# Redesigning a Helical Minibinder for a Bacterial DUF2185 Domain

Our target is a DUF2185 domain-containing protein from Bacteria, and our binder is a small helical protein.

Target sequence: MKQPNSDWFSPLDPAVITTEAVAQRRQPVTRIVHEDGHGGWQFYDDIEPLRGPVVLPKPDMLALDPSLALVTDLPVGWEATRETVSDPWVRSELP

Starting binder sequence: PSLEEEIEAELREVLREIEEHAKENLAEIGENIRILRENPPDSPEAKEALKQVIFHAHAILPYTTVMLKTYARRVAARRRAAAQ

Predicted starting complex, target first:
Amino acid sequence: MKQPNSDWFSPLDPAVITTEAVAQRRQPVTRIVHEDGHGGWQFYDDIEPLRGPVVLPKPDMLALDPSLALVTDLPVGWEATRETVSDPWVRSELP
Amino acid sequence: PSLEEEIEAELREVLREIEEHAKENLAEIGENIRILRENPPDSPEAKEALKQVIFHAHAILPYTTVMLKTYARRVAARRRAAAQ
Repeated sequence: MKQPNSDWFSPLDPAVITTEAVAQRRQPVTRIVHEDGHGGWQFYDDIEPLRGPVVLPKPDMLALDPSLALVTDLPVGWEATRETVSDPWVRSELP
Repeated sequence: PSLEEEIEAELREVLREIEEHAKENLAEIGENIRILRENPPDSPEAKEALKQVIFHAHAILPYTTVMLKTYARRVAARRRAAAQ
């Protein structure tokens, strides 16, 4: 088990939150948030704060953006950002 | 419009969206339960329907949680800005 406390791999928590634009492939993911609790995995574009979130199965989210596999070990209480899809993820603690 | 009127209007909209999302998920659950009843348990239709029931049951809580947390953060930010 790569991350014993990572809930990405939990079989009992199949869902993540994203935006409609990301889900429809209109915008790339540029910000990942991992919070404690339900809906803790959140995937944002850089256009607008979340309005009307979209719930996806974790495998569907990875299929939209395979680079997310690089950050499935992001600890609870952290975020990862990138300026563009070609930039590396930069991790920081949530405020 | 006053700050408090805007905050309350936003809450009403958030609650309406949460309710609608929950209704949509419950409808998907009900439809897939009917598929489970109408098909042999080993059929591809029944296997897919079970996955859908499980997913839609799980989806209600993360949506609701994120909507309410996001609202609370927006309210706190608005009040901080108004106090400055």

Every structure, contact and gain or loss in binding described here is computed; none of it has been measured in the laboratory.

## 1. L61N/P62F

We begin on the binder's second helix, with two neighbouring substitutions, L61N and P62F. This mutant is predicted to bind worse than the starting design, which stays the baseline. In the baseline, binder Leu61 packs against target His38, a loop residue, while binder Pro62 makes only light contact with target Ala15, Ile17, His38 and Gly39. In the mutant, the model settles on no clear placement for either new side chain. One plausible reason is that Asn61 gives up greasy surface for a polar amide, but the pair is tested together, so Phe62 may share the blame.

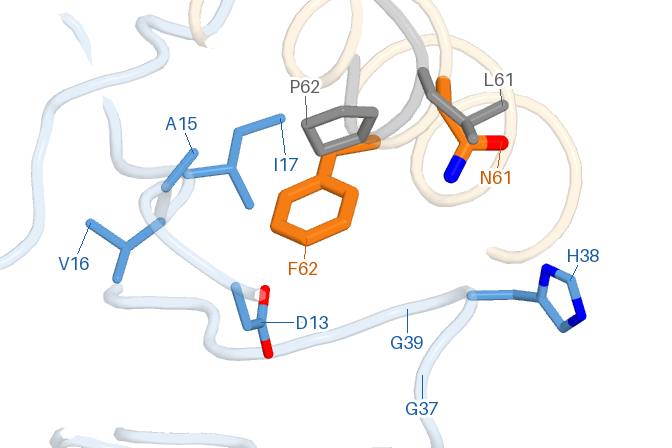
Close-up of L61N/P62F near target Asp13, Ala15, Val16, Ile17, Gly37, His38 and Gly39, with the old side chains in gray, the new ones in orange and the target's residues in blue. In every panel, a dashed line is a polar contact in that particular model; the text counts only contacts that most of the models share.

## 2. E17D/Y63N

Next come E17D on the first helix and Y63N on the second. Predicted affinity falls, and the baseline is unchanged. Binder Glu17 only grazes target Gly52, so it has little contact to lose. Binder Tyr63 does more: its ring lies against target Pro53 and Val55, both in strands. Neither replacement is placed with confidence. The likelier cause is Asn63, which is smaller, polar and has no aromatic ring to offer a proline and a valine, though the mutant doesn't separate the two substitutions.

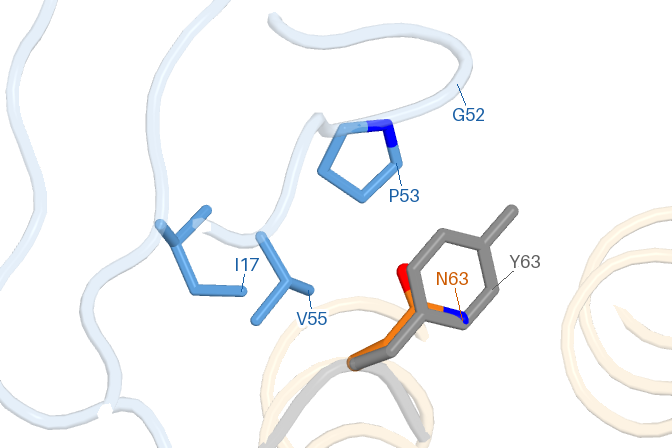
Close-up of Y63N near target Ile17, Gly52, Pro53 and Val55.

## 3. A59V/L61S

Here we pair A59V with L61S, both on the second helix. The mutant is predicted to bind worse, so neither substitution is carried forward. Binder Val59 still packs on target Val55, just as Ala59 does. Binder Ser61 stays against target His38 and adds a hydrogen bond to it, and the neighbouring Pro62 now leans on His38 too. On paper, that is a gain in contacts. Perhaps the hydrogen bond doesn't repay the hydrophobic surface lost with Leu61, but the contacts alone don't settle it.

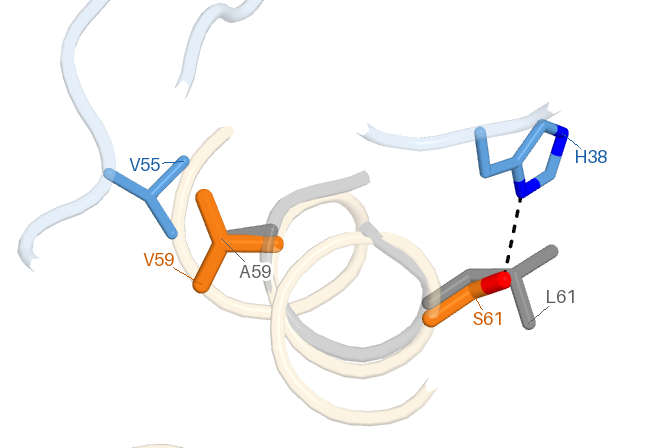
Close-up of A59V/L61S near target His38 and Val55.

## 4. F55Y/L61Y

This mutant puts tyrosine at two positions, F55Y and L61Y. Its predicted affinity is level with the baseline's, so the starting design remains in place. Binder Phe55 packs on target Val55, Leu56 and Pro57. Tyr55 keeps those contacts, reaches target Pro14 and Ala15, and hydrogen-bonds to the backbone of target Val55. Tyr61 still packs on target His38, which binder His58 now also contacts. Against that, binder Thr65 lets go of His38, Val66 loses Gly39, and Lys69 loses its hydrogen bond to the backbone of Asp36. Gains and losses may simply cancel.

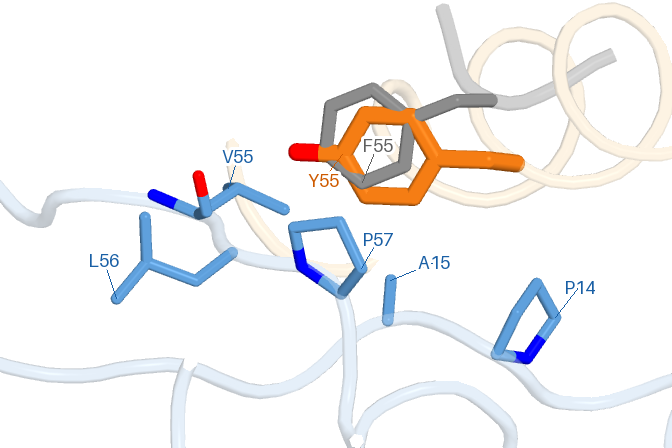
Close-up of F55Y near target Pro14, Ala15, Val55, Leu56 and Pro57.

## 5. F55W/V75A

We stay at position 55 with F55W, joined by V75A further along the same helix. This mutant is predicted to bind better, and both substitutions go into the new baseline. Binder Trp55 holds target Val55, Leu56 and Pro57 and extends to Pro14 and Ala15. Binder Pro62 now packs on Ala15 as well, while Ala59 loses its contact with Val55. Position 75 has no steady target contact before or after. The larger aromatic surface of Trp55 is a reasonable explanation, although V75A is never tested by itself.

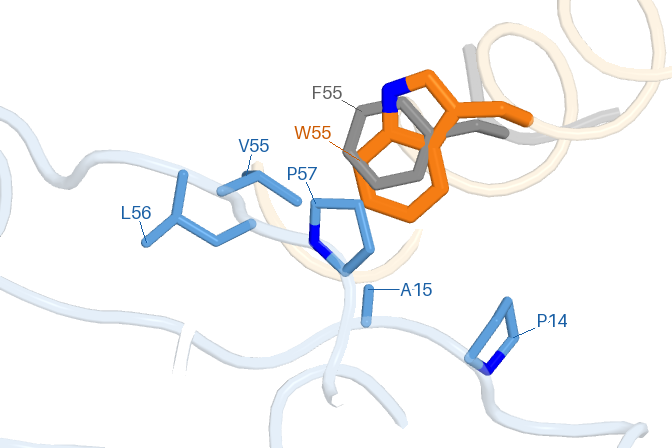
Close-up of F55W near target Pro14, Ala15, Val55, Leu56 and Pro57.

## 6. L61V/R73M

Now we combine L61V with R73M. Predicted affinity falls sharply, and the baseline keeps Leu61 and Arg73. Binder Val61 still packs on target His38, so that contact survives the trimming. At position 73 the change is starker: Arg73 forms a salt bridge with target Glu35, and Met73 finds no steady partner. Binder Lys69 also loses its hydrogen bond to the backbone of target Asp36. Methionine carries no charge to answer an acidic residue, which probably accounts for part of the loss.

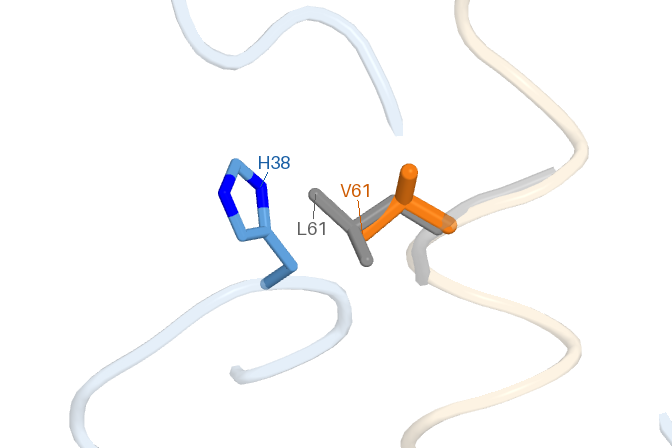
Close-up of L61V near target His38.

## 7. K23E/P62L

This mutant joins K23E, on the first helix, to P62L, on the second. It is predicted to bind far worse, and neither substitution is kept. In the baseline, binder Lys23 has no steady target contact, and Pro62 packs on target Ala15. Once both are changed, the model can't place either side chain with confidence. K23E reverses a charge, and P62L swaps a proline for a larger, more flexible hydrophobic residue beside Trp55. The contacts don't tell us which one does the damage.

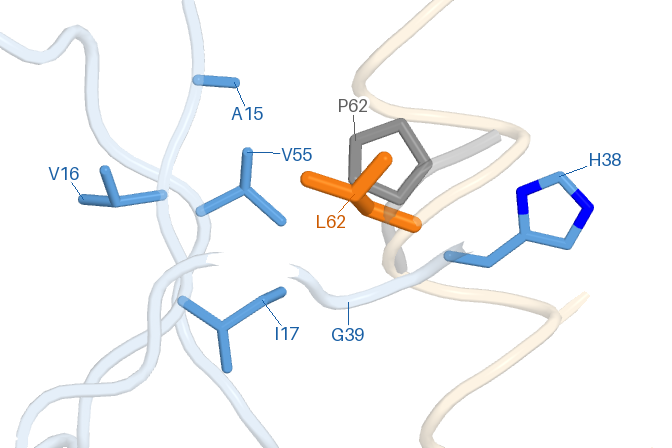
Close-up of P62L near target Ala15, Val16, Ile17, His38, Gly39 and Val55.

## 8. H58F/L61Y

Tyrosine returns at position 61, this time with H58F one helical turn earlier. The mutant is predicted to bind far worse, so His58 and Leu61 stay. In the baseline, binder His58 packs on target Pro14 and Leu61 on target His38. With both replaced, neither new ring has a dependable position. L61Y was part of a mutant that came out level on the earlier baseline, so H58F may be the heavier burden here, but the baseline and the partner have both changed since then.

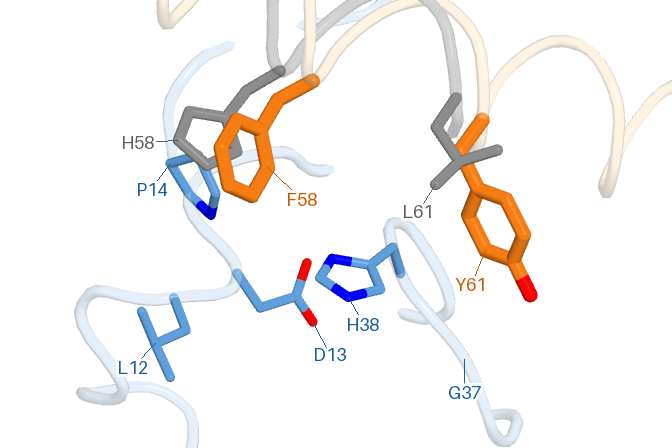
Close-up of H58F/L61Y near target Leu12, Asp13, Pro14, Gly37 and His38.

## 9. L61F/R73K

The next pair is L61F and R73K, and both look conservative: one hydrophobic residue for another, one positive charge for another. Even so, predicted affinity drops by a large margin, and the baseline stands. Binder Phe61 still packs on target His38, and Lys73 still forms a salt bridge with target Glu35. The one recorded loss is elsewhere, where binder Trp55 no longer touches target Pro14. That seems a modest change for so large a fall, and the contacts don't fully explain it.

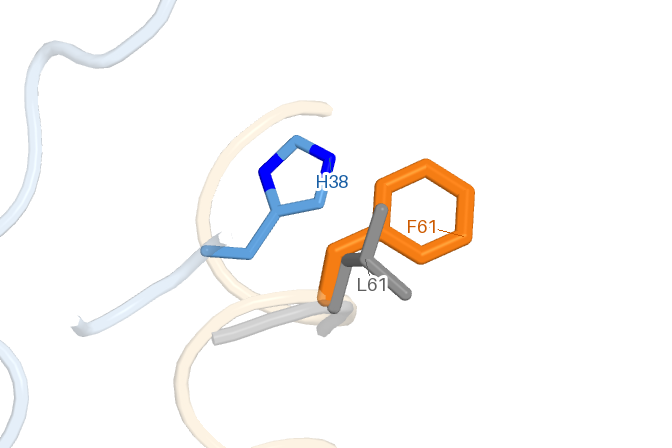
Close-up of L61F near target His38.

## 10. Y63I/R73Y

Here Y63I meets R73Y. The mutant is predicted to bind far worse, and the baseline doesn't move. Binder Tyr63 normally packs on target Pro53 and Val55, and Arg73 pairs with target Glu35. Neither Ile63 nor Tyr73 is confidently placed. Isoleucine is hydrophobic but has no ring, and tyrosine is normally uncharged, so it can't replace arginine's salt bridge. Either loss could matter, and this mutant can't rank them.

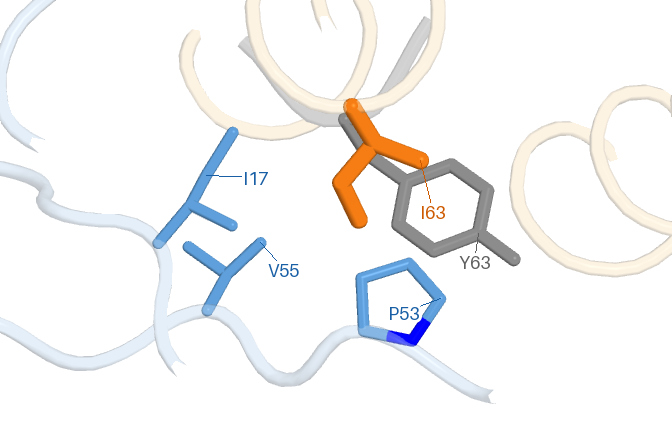
Close-up of Y63I near target Ile17, Pro53 and Val55.

## 11. T65I/R73E

We turn to T65I, again with a substitution at position 73, now R73E. Predicted affinity falls steeply, and both substitutions are dropped. Binder Thr65 packs on target His38 in the baseline, while Arg73 holds its salt bridge with target Glu35. In the mutant, both positions lose any reliable pose. Glu73 would bring a negative charge towards a negatively charged target residue, so repulsion is a sensible suspicion. What T65I contributes stays hidden behind it.

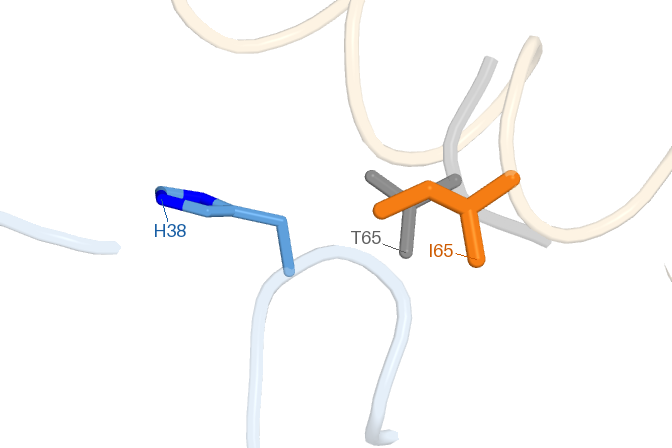
Close-up of T65I near target His38.

## 12. W55I/T65K

This mutant carries W55I and T65K. It is predicted to bind far worse, and Trp55 and Thr65 remain. Binder Trp55 spans target Pro14, Ala15, Val55, Leu56 and Pro57, a largely hydrophobic patch, and Thr65 sits on target His38. The model offers no trustworthy position for Ile55 or Lys65. Isoleucine is greasy enough for the patch but much smaller than tryptophan and not aromatic, which may be why it falls short. Lys65 could also be contributing.

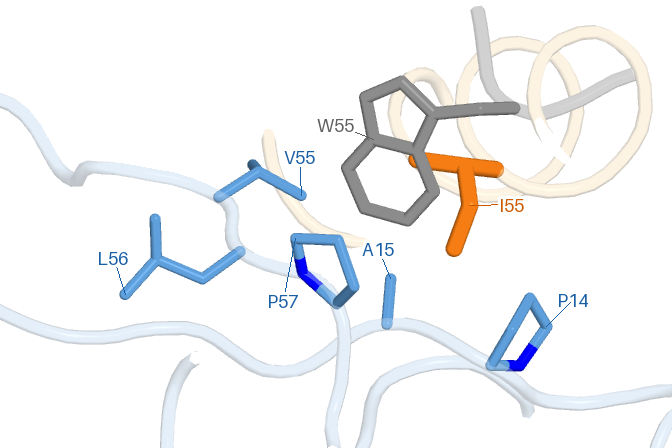
Close-up of W55I near target Pro14, Ala15, Val55, Leu56 and Pro57.

## 13. L61M/P62M

Two adjacent methionines come next, L61M and P62M. Predicted affinity again falls a long way, and the baseline is retained. Binder Leu61 packs on target His38 and Pro62 on target Ala15; neither methionine settles into a confident pose. Both replacements are hydrophobic, so polarity isn't the obvious culprit. Methionine's flexibility may make it harder to hold in place, but that is a guess, and the two positions change together.

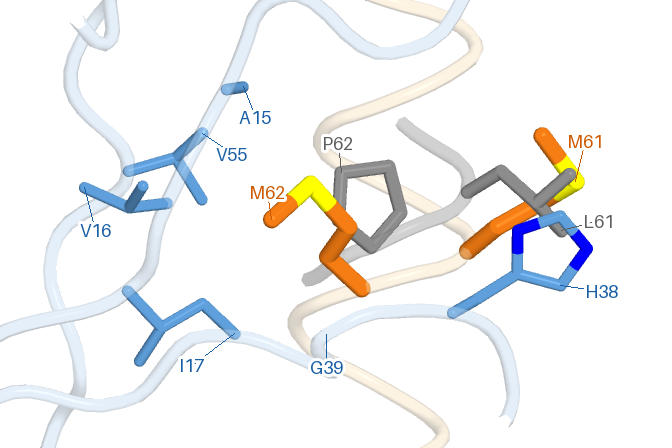
Close-up of L61M/P62M near target Ala15, Val16, Ile17, His38, Gly39 and Val55.

## 14. Y63W/T65A

Now a larger aromatic at position 63, Y63W, arrives with a trimmed side chain, T65A. The mutant is predicted to bind worse, and the baseline holds. Yet the contacts look healthy. Binder Trp63 keeps target Pro53 and Val55 and adds a hydrogen bond to the backbone of Pro53. Ala65 still packs on target His38, and binder Val66 gains target Gln42. Nothing in this list explains the decline, a useful reminder that more contacts needn't mean tighter predicted binding.

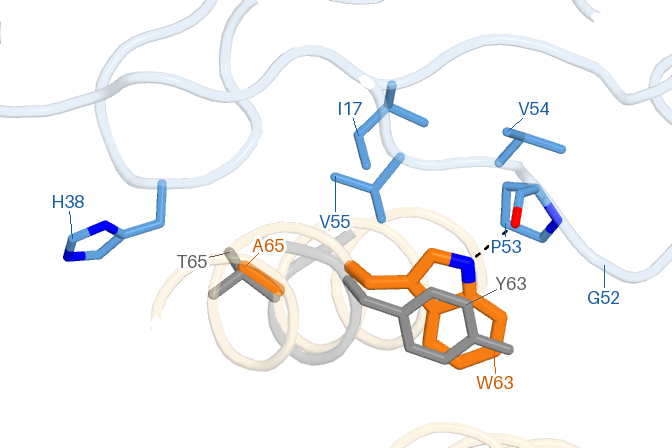
Close-up of Y63W/T65A near target Ile17, His38, Gly52, Pro53, Val54 and Val55.

## 15. W55L/Y63W

Y63W appears again, now beside W55L. This mutant is predicted to bind far worse, and the baseline keeps Trp55 and Tyr63. The baseline's Trp55 covers target Pro14, Ala15, Val55, Leu56 and Pro57; Tyr63 covers Pro53 and Val55. In the mutant, neither new side chain is modelled with confidence. Leucine, like isoleucine before it, is hydrophobic but gives up the aromatic ring at position 55. That fits the drop, though Y63W also accompanied a decline in the previous mutant.

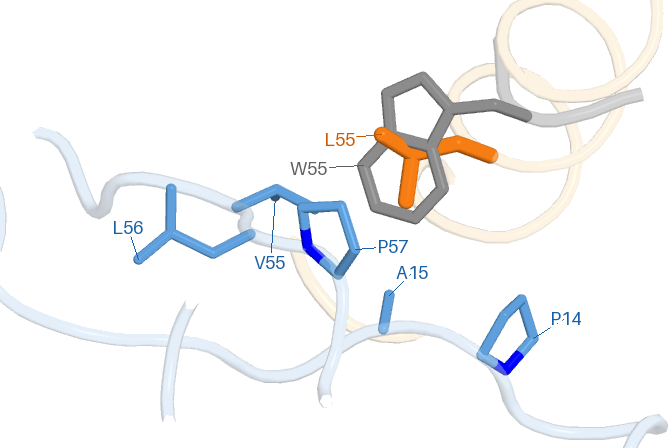
Close-up of W55L near target Pro14, Ala15, Val55, Leu56 and Pro57.

## 16. W55F/P62L

This mutant restores the original phenylalanine with W55F and brings back P62L. It is predicted to bind far better, and both substitutions enter the new baseline, alongside Ala75. Binder Phe55 keeps all five of Trp55's target contacts. Leu62 holds Ala15 and adds Val16 and Ile17. Nearby, binder Ile54 picks up target Leu12 and Pro14, and His58 picks up Asp13, while Lys69 loses its hydrogen bond to the backbone of Asp36. A smaller ring at 55 may leave room for leucine at 62, but neither substitution is tested alone on this baseline.

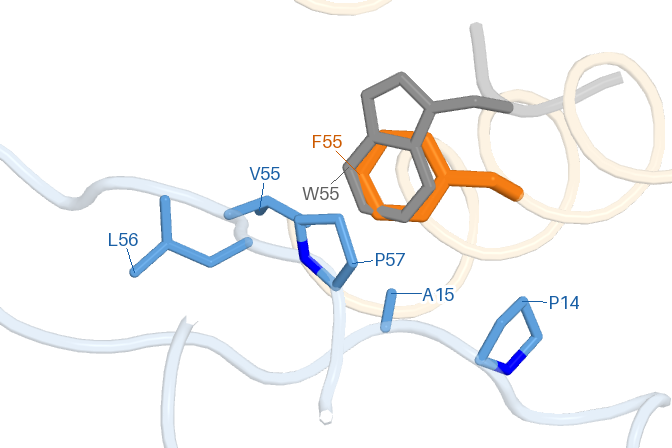
Close-up of W55F near target Pro14, Ala15, Val55, Leu56 and Pro57.

## 17. L61Y/Y63M

Our next mutant combines L61Y with Y63M. Predicted affinity falls, and the baseline stays as it is. Binder Tyr61 still packs on target His38. Met63 keeps target Pro53 but exchanges Val55 for Ile17. Binder Lys69 gains a salt bridge with target Asp36 but no longer packs on Glu35, while Thr65 loses His38 and Val66 loses Gly39. The new charge pair evidently doesn't make up for the rest, and losing the ring at position 63 may be part of the cost.

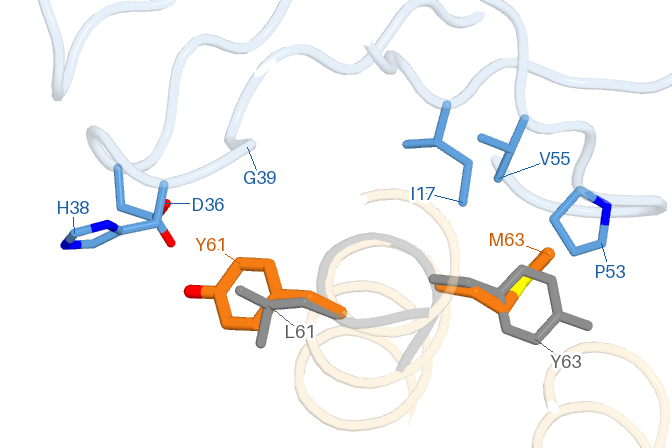
Close-up of L61Y/Y63M near target Ile17, Asp36, His38, Gly39, Pro53 and Val55.

## The final design

The best design is therefore the W55F/P62L mutant. It differs from the starting sequence by P62L and V75A, with Phe55 back in its original place, and it is predicted to bind far better than the start.

Final binder sequence: PSLEEEIEAELREVLREIEEHAKENLAEIGENIRILRENPPDSPEAKEALKQVIFHAHAILLYTTVMLKTYARRAAARRRAAAQ

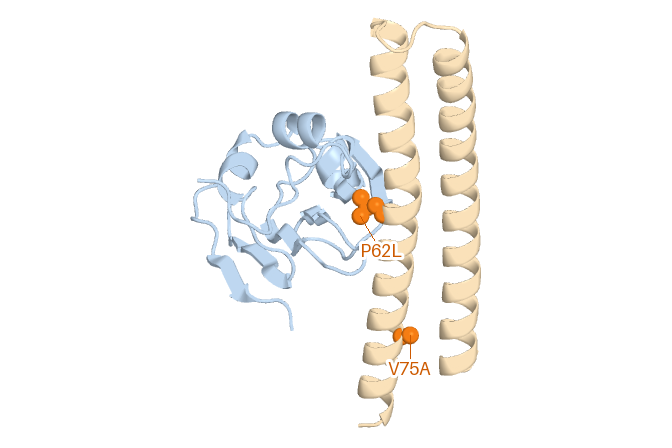
The whole final complex, with the target in pale blue, the binder in pale orange and the side chains that differ from the start shown as orange spheres.

## What this target wants from a binder

The predictions favor a single helix that presents a hydrophobic face with positive charge towards one end. At position 55, they favor an aromatic residue over target Pro14, Ala15, Val55, Leu56 and Pro57. Phe, Tyr and Trp all hold that patch, whereas the mutants with Ile or Leu fall far behind, each with a second substitution. Position 62 favors Leu against Ala15, Val16 and Ile17, but only in the company of Phe55; the earlier Leu mutant, with Trp55 and K23E, does badly.

Leu61 against His38 and Tyr63 against Pro53 and Val55 are best left alone, since no replacement tried at either gives a gain. His58 and Thr65 also look worth keeping, on thinner evidence. Near target Glu35, keep Arg73: every mutant that changes it drops sharply, even the one whose lysine preserves the salt bridge, though a partner changes each time. Lys69, never substituted, adds a second positive charge there.

Above all, avoid polar or negatively charged side chains where the target offers hydrophobic or acidic surface, and don't judge a design by its number of contacts alone.